Engineer: The site on the target, bacterial ribonuclease VapC, is a helical surface where exposed leucine and alanine lie beside charged glutamates. How does a nanobody cover the greasy part while satisfying the charges next to it?

Target sequence: MRLVDSCGWIEFFTNGPSADEYEAELSASPERIVVPTVVLHEVYKFLLRTAGEETALRCAGRMTSCRIVDLDAVIALEGADLAVRHKLAMADAIVLATASREGAELVTSDADLKGLPSVRFLPKK

Starting nanobody: DVQLQESGGGLVQAGGSLRLSCAASGSTSSILMMGWWRQAPGKEREFVARISVSGYTKLADSVKGRFTISIDSAENTLALQMNRLKPEDTAVYYCFALSNQLYWGQGTQVTVSS

Predicted structure:
Amino acid sequence: MRLVDSCGWIEFFTNGPSADEYEAELSASPERIVVPTVVLHEVYKFLLRTAGEETALRCAGRMTSCRIVDLDAVIALEGADLAVRHKLAMADAIVLATASREGAELVTSDADLKGLPSVRFLPKK
Amino acid sequence: DVQLQESGGGLVQAGGSLRLSCAASGSTSSILMMGWWRQAPGKEREFVARISVSGYTKLADSVKGRFTISIDSAENTLALQMNRLKPEDTAVYYCFALSNQLYWGQGTQVTVSS
Repeated sequence: MRLVDSCGWIEFFTNGPSADEYEAELSASPERIVVPTVVLHEVYKFLLRTAGEETALRCAGRMTSCRIVDLDAVIALEGADLAVRHKLAMADAIVLATASREGAELVTSDADLKGLPSVRFLPKK
Repeated sequence: DVQLQESGGGLVQAGGSLRLSCAASGSTSSILMMGWWRQAPGKEREFVARISVSGYTKLADSVKGRFTISIDSAENTLALQMNRLKPEDTAVYYCFALSNQLYWGQGTQVTVSS
């Protein structure tokens, strides 16, 4: 089980400097890719702003083909605990809590998450 | 999978009205939103309108005030009411549905004569 955060999805969709690395991470069967709804929200919002409606909808469809995980009350409470413990922003804490509950490895280029349990850090290029 | 079937296209004079329909079938309980895009000859596809399953709507600026999007959840039927049609609205109109991927129909022709 693998969870790519919003930055990774955006690199993949926009063919950014690390797109090949994130493409490799996203090449697994869609059922083995976890997408928290907060990640779907962040990526869809970014693409609406920068690439227009058609691109945003097409990319959202690629993400919704994966294992979508809602922010429920359990993840919300665990995310709040993680945010306080590790001094994380709300979105990062929800993503980390989602990865933990789903038994997923979190793949990220966000330095705030580097070194945390079950996090694989991909340096920005 | 979701299958989409458009209907209601045709020829209309400028200032007239048409109502497009899109019937969704298959795995419709997982639909998150539906909508319309259009493509005129020699132009790129253009977003027209979308509606979420909770009823939130977004229309393109070019059609605001003239077009209304609605969904009949009992029939799984999307509608686009197009009023005060202009020759610039001439295009093939495609229904789409966002679910476990983005689905689209084969399109219906709308022709607005001056």

Analyst: All structures and binding outcomes here are predictions, with no measured affinity behind them. Numbering runs sequentially along each chain, not by an antibody scheme. At the start, the binder's framework and CDR2 meet target E53 and E54, while CDR3 lies along target L57, R58, A60, T64 and S65.

Engineer: The first round is S99I+N100L, in CDR3. Binder S99 makes a backbone hydrogen bond to target T64, and N100 bonds backbone to backbone with target S65.

Analyst: It ranks far worse, and no reliable pose emerges. Backbone bonds need not depend on side chains, but two hydrophobic replacements may disturb the loop shape that presents them. Their effects can't be separated.

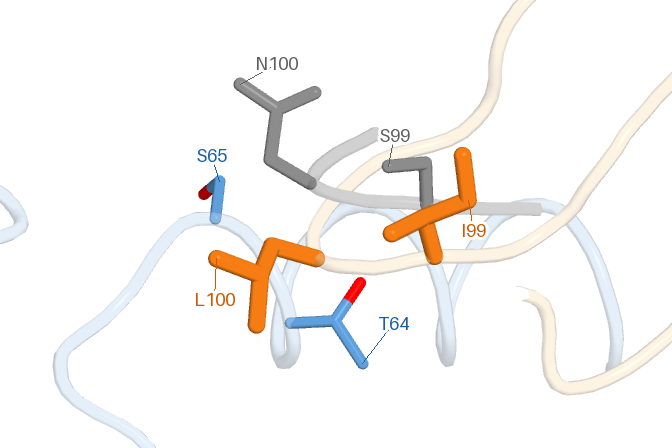
Binder edits S99I+N100L beside target T64 and S65, with old side chains gray, new ones orange and target residues blue. These views use one predicted model apiece and draw its polar contacts as dashes; the text goes by what most predictions agree on, which may be fewer bonds.

Engineer: What about R50G+L98F? In CDR2, R50 forms a salt bridge with target E53, and in CDR3, L98 rests against target A60.

Analyst: The predicted loss is large, with no credible placement on the target. Glycine cannot pair with a carboxylate, and phenylalanine may crowd the helix. Either could be responsible.

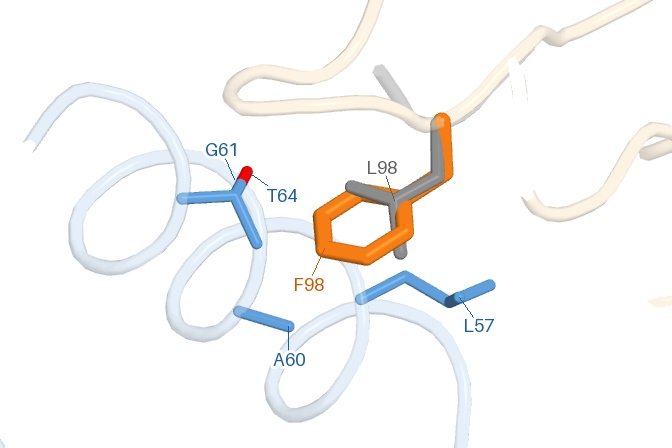
L98F laid onto the earlier design's pose, near target L57, A60, G61 and T64.

Engineer: Next is M33F+L102R. M33 in CDR1 grazes target Y44 and L57, while L102 in CDR3 packs against target L57 and R58.

Analyst: Predicted binding is sharply reduced, and the pose is uncertain. Arginine would bring positive charge near target R58, though the rigid ring at binder 33 could also be at fault.

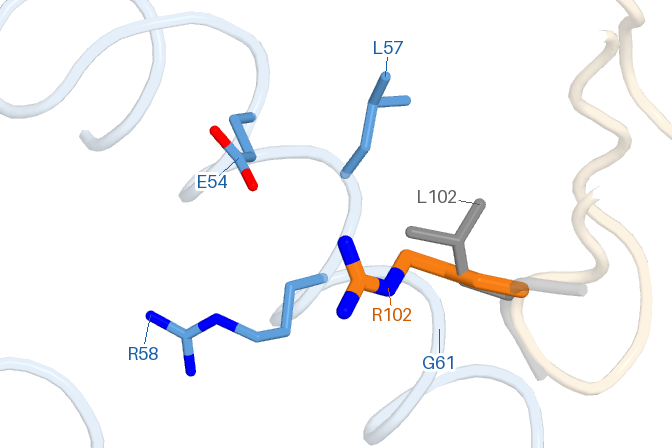
L102R with target E54, L57, R58 and G61.

Engineer: And L102E alone, putting a negative charge in place of that leucine against target L57 and R58?

Analyst: It ranks worse. E102 only skims target L57, R58 and G61, forming no salt bridge. Binder M33, W37 and L98 gain packing on target Y44, E53 and L57 respectively, while binder R45 stops packing on target E54. The added contacts apparently don't make up for losing nonpolar cover at 102.

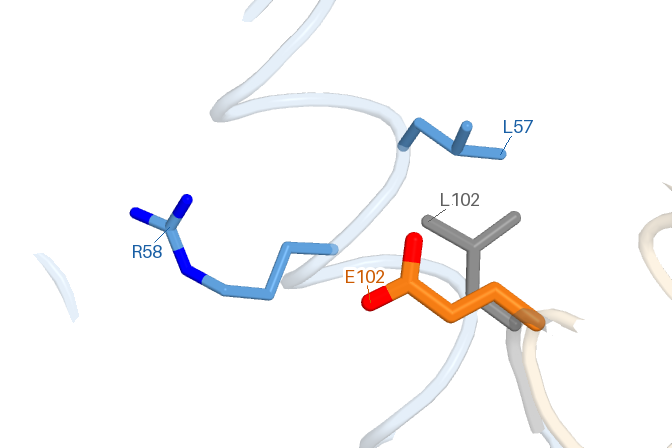
L102E next to target L57 and R58.

Engineer: L98I swaps the leucine touching target A60 for its isomer. How does that fare?

Analyst: This is expected to be a much weaker binder, with no dependable pose. Isoleucine is similarly greasy but branches closer to the backbone, so I infer that shape matters here as well as hydrophobicity.

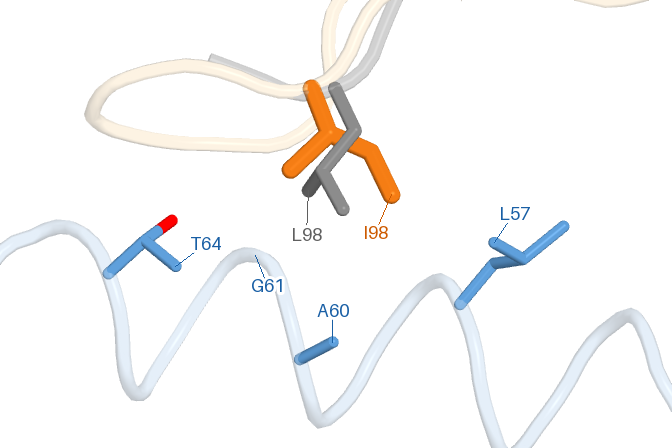
L98I among target L57, A60, G61 and T64.

Engineer: Then L32Y+L98K. L32 in CDR1 brushes target T64, and L98 sits on target A60.

Analyst: Another large predicted loss, again without a trustworthy pose. Lysine would put a charge against a nonpolar surface, although the tyrosine may contribute too.

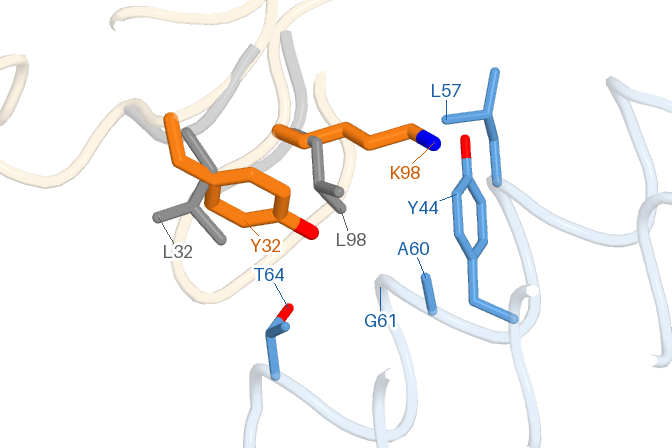
L32Y+L98K laid onto the earlier design's pose, with target Y44, L57, A60, G61 and T64.

Engineer: S29I+Y56I changes CDR1 and CDR2. Neither old residue keeps a steady contact with the target.

Analyst: Predicted binding is improved, and this becomes the best design so far, so both edits carry forward. Neither isoleucine makes a steady contact either, and binder R45 loses its packing on target E54 while keeping the salt bridge. The contacts don't explain the gain, and neither edit can be credited alone.

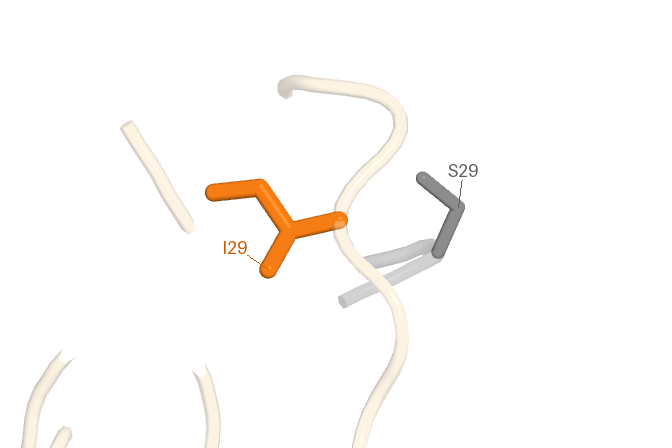
S29I, with no target residue close enough to be drawn.

Engineer: On that background, R50K+L98T. R50 pairs with target E53, and L98 now lies against both target L57 and A60.

Analyst: It ranks far worse, and the binder has no convincing pose. Lysine keeps the charge but lacks arginine's flat, multi-donor tip, and threonine is shorter and more polar than leucine. Either difference could matter.

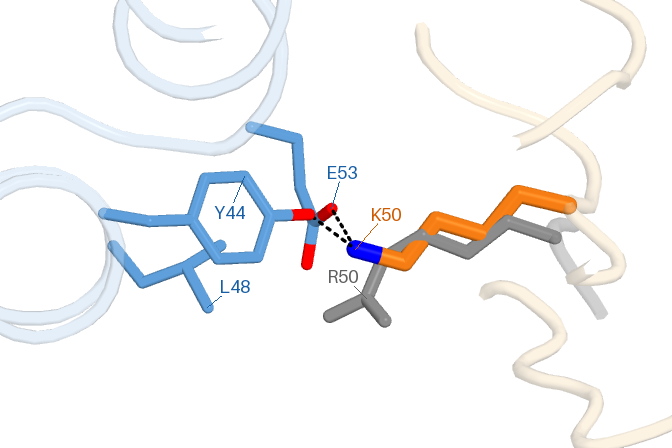
R50K near target Y44, L48 and E53.

Engineer: What does L98G do, removing the side chain that covers target L57 and A60?

Analyst: Predicted binding falls steeply, leaving no well-defined pose. Glycine offers little to pack with and may loosen the loop. Together with isoleucine, it suggests that this spot needs leucine's particular shape and reach.

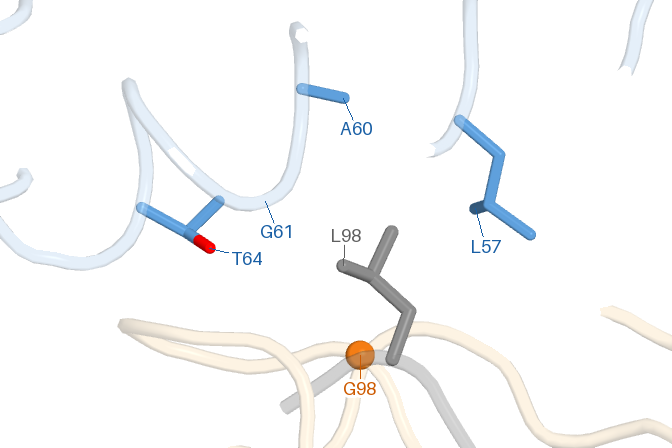
L98G with target L57, A60, G61 and T64.

Engineer: Now K58Y+N100D. The binder's K58, in CDR2, lightly contacts target E53, and N100 has its backbone bond to target S65.

Analyst: The pair brings a large predicted loss. Yet Y58 packs against target E53 and D100 keeps the backbone bond, so the contacts don't account for it. Both edits make the binder more negative, which might be unfavorable facing an acidic patch.

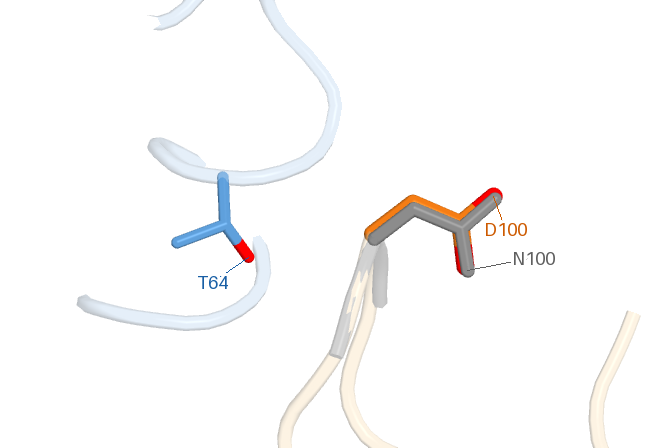
N100D beside target T64.

Engineer: L102V shortens the leucine that, in this design, packs on target L57.

Analyst: That gives a predicted gain, and V102 joins I29 and I56 in the best design so far. Valine still contacts target L57, and the binder's framework W104 now packs there too. The smaller side chain plausibly preserves nonpolar cover while letting the tryptophan settle closer.

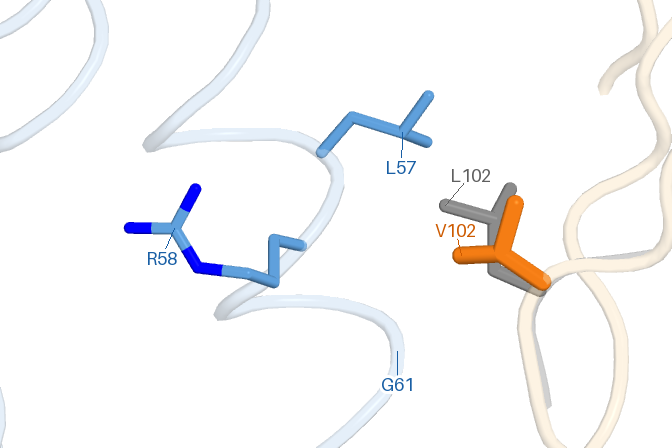
L102V facing target L57, R58 and G61.

Engineer: How about Q101R+V102Q? In CDR3, Q101 only just reaches target G61 and T64, and V102 sits against target L57.

Analyst: It is expected to bind far more weakly. R101 stays marginal at the same target residues, while Q102 packs on target L57 and R58, so touching more isn't enough. A polar amide may suit that leucine poorly, but the added arginine clouds the attribution.

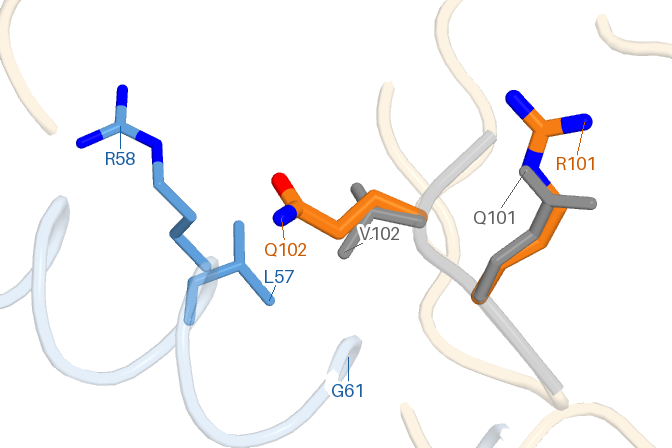
Q101R+V102Q alongside target L57, R58 and G61.

Engineer: Next, L32Q+V102W. L32 is in faint contact with target T64, and V102 covers target L57.

Analyst: This ranks much worse, with no pose to rely on. Tryptophan may be too bulky where valine fits, though the glutamine's share is unknown.

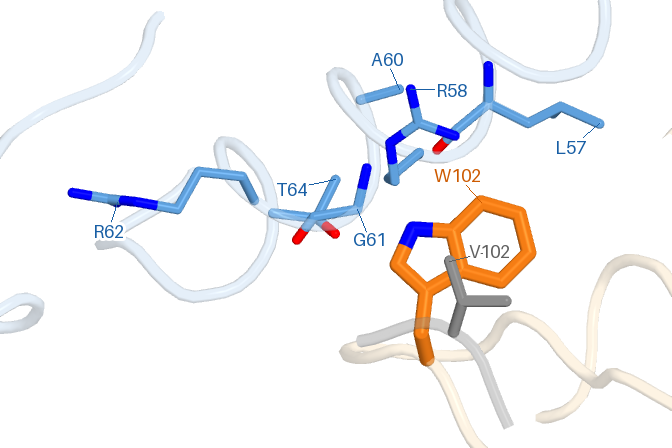
V102W with target L57, R58, A60, G61, R62 and T64.

Engineer: And V102P, replacing that valine on target L57 with a ring of similar size?

Analyst: Predicted binding is greatly reduced. P102 packs on target G61 instead of L57, and binder W37 picks up contact with L57. Proline restricts the backbone and lacks an amide hydrogen, so it probably reshapes the loop. Being small and nonpolar doesn't seem sufficient.

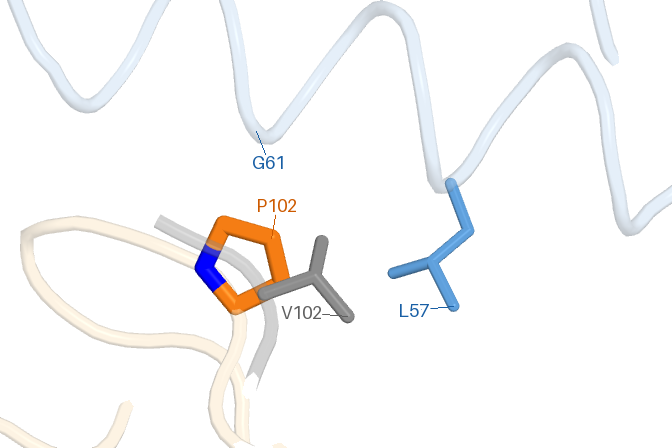
V102P near target L57 and G61.

Engineer: R50H changes only the arginine that both packs against target E53 and forms a salt bridge with it.

Analyst: The result is a large predicted loss. H50 no longer engages target E53 and just grazes target Y44, although binder L32 gains packing on target T64. Histidine is shorter and mostly neutral, which suggests that arginine's reach and charge matter here.

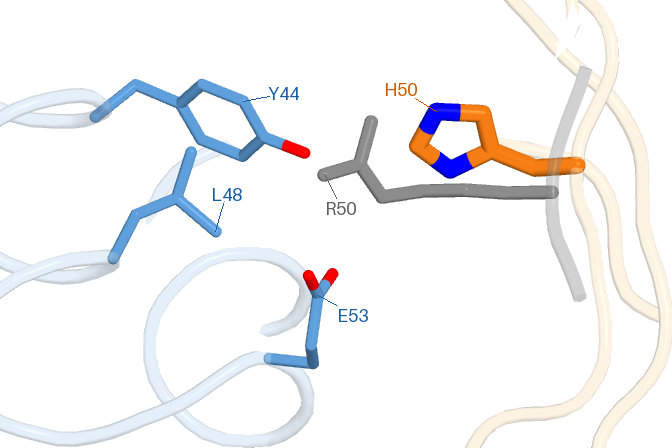
R50H with target Y44, L48 and E53.

Engineer: F96Y adds a hydroxyl to the CDR3 ring that lies against target L57.

Analyst: Predicted binding is essentially unchanged, so F96 stays. Tyrosine packs on the same leucine, suggesting that the ring does the work and the hydroxyl is merely tolerated.

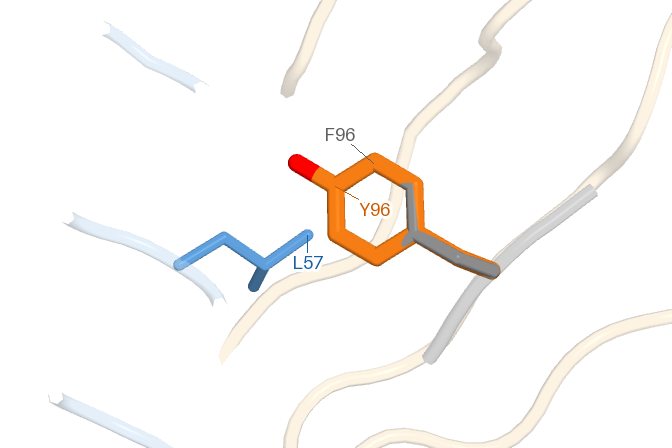
F96Y against target L57.

Engineer: Which design comes out best overall?

Analyst: The one carrying S29I+Y56I+L102V. It ranks far better than the start, though its modelled interface is only moderately confident.

Final nanobody: DVQLQESGGGLVQAGGSLRLSCAASGSTISILMMGWWRQAPGKEREFVARISVSGITKLADSVKGRFTISIDSAENTLALQMNRLKPEDTAVYYCFALSNQVYWGQGTQVTVSS

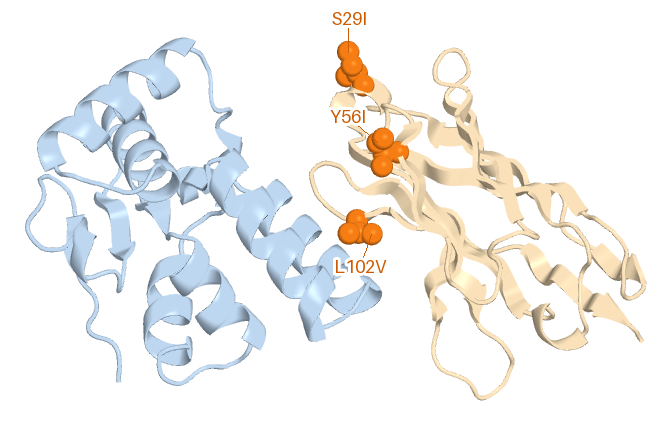
The whole final complex, with the target pale blue, the binder pale orange and side chains that differ from the start as orange spheres.

Engineer: So what does this target want from a binder?

Analyst: The predictions favor a closely fitted nonpolar cluster around target L57: phenylalanine or tyrosine at binder 96, leucine at 98 reaching target A60 as well, and compact valine at 102 with W104 alongside. Next to it, they favor arginine at binder 50 paired with target E53. Binder R45 pairs with target E54, W37 packs on both glutamates and F47 on E53, though these framework residues are never varied. Binder S99 and N100 supply backbone bonds to target T64 and S65. Isoleucines at binder 29 and 56 are favored as a pair, for reasons that remain unclear.

The clearest things to avoid in the binder are isoleucine or glycine at 98, glutamate or proline at 102, and histidine at 50. Other replacements at those positions, hydrophobic residues at 99 and 100, and K58Y+N100D also fare poorly in the predictions, but appear only in paired edits, so their individual costs are less certain.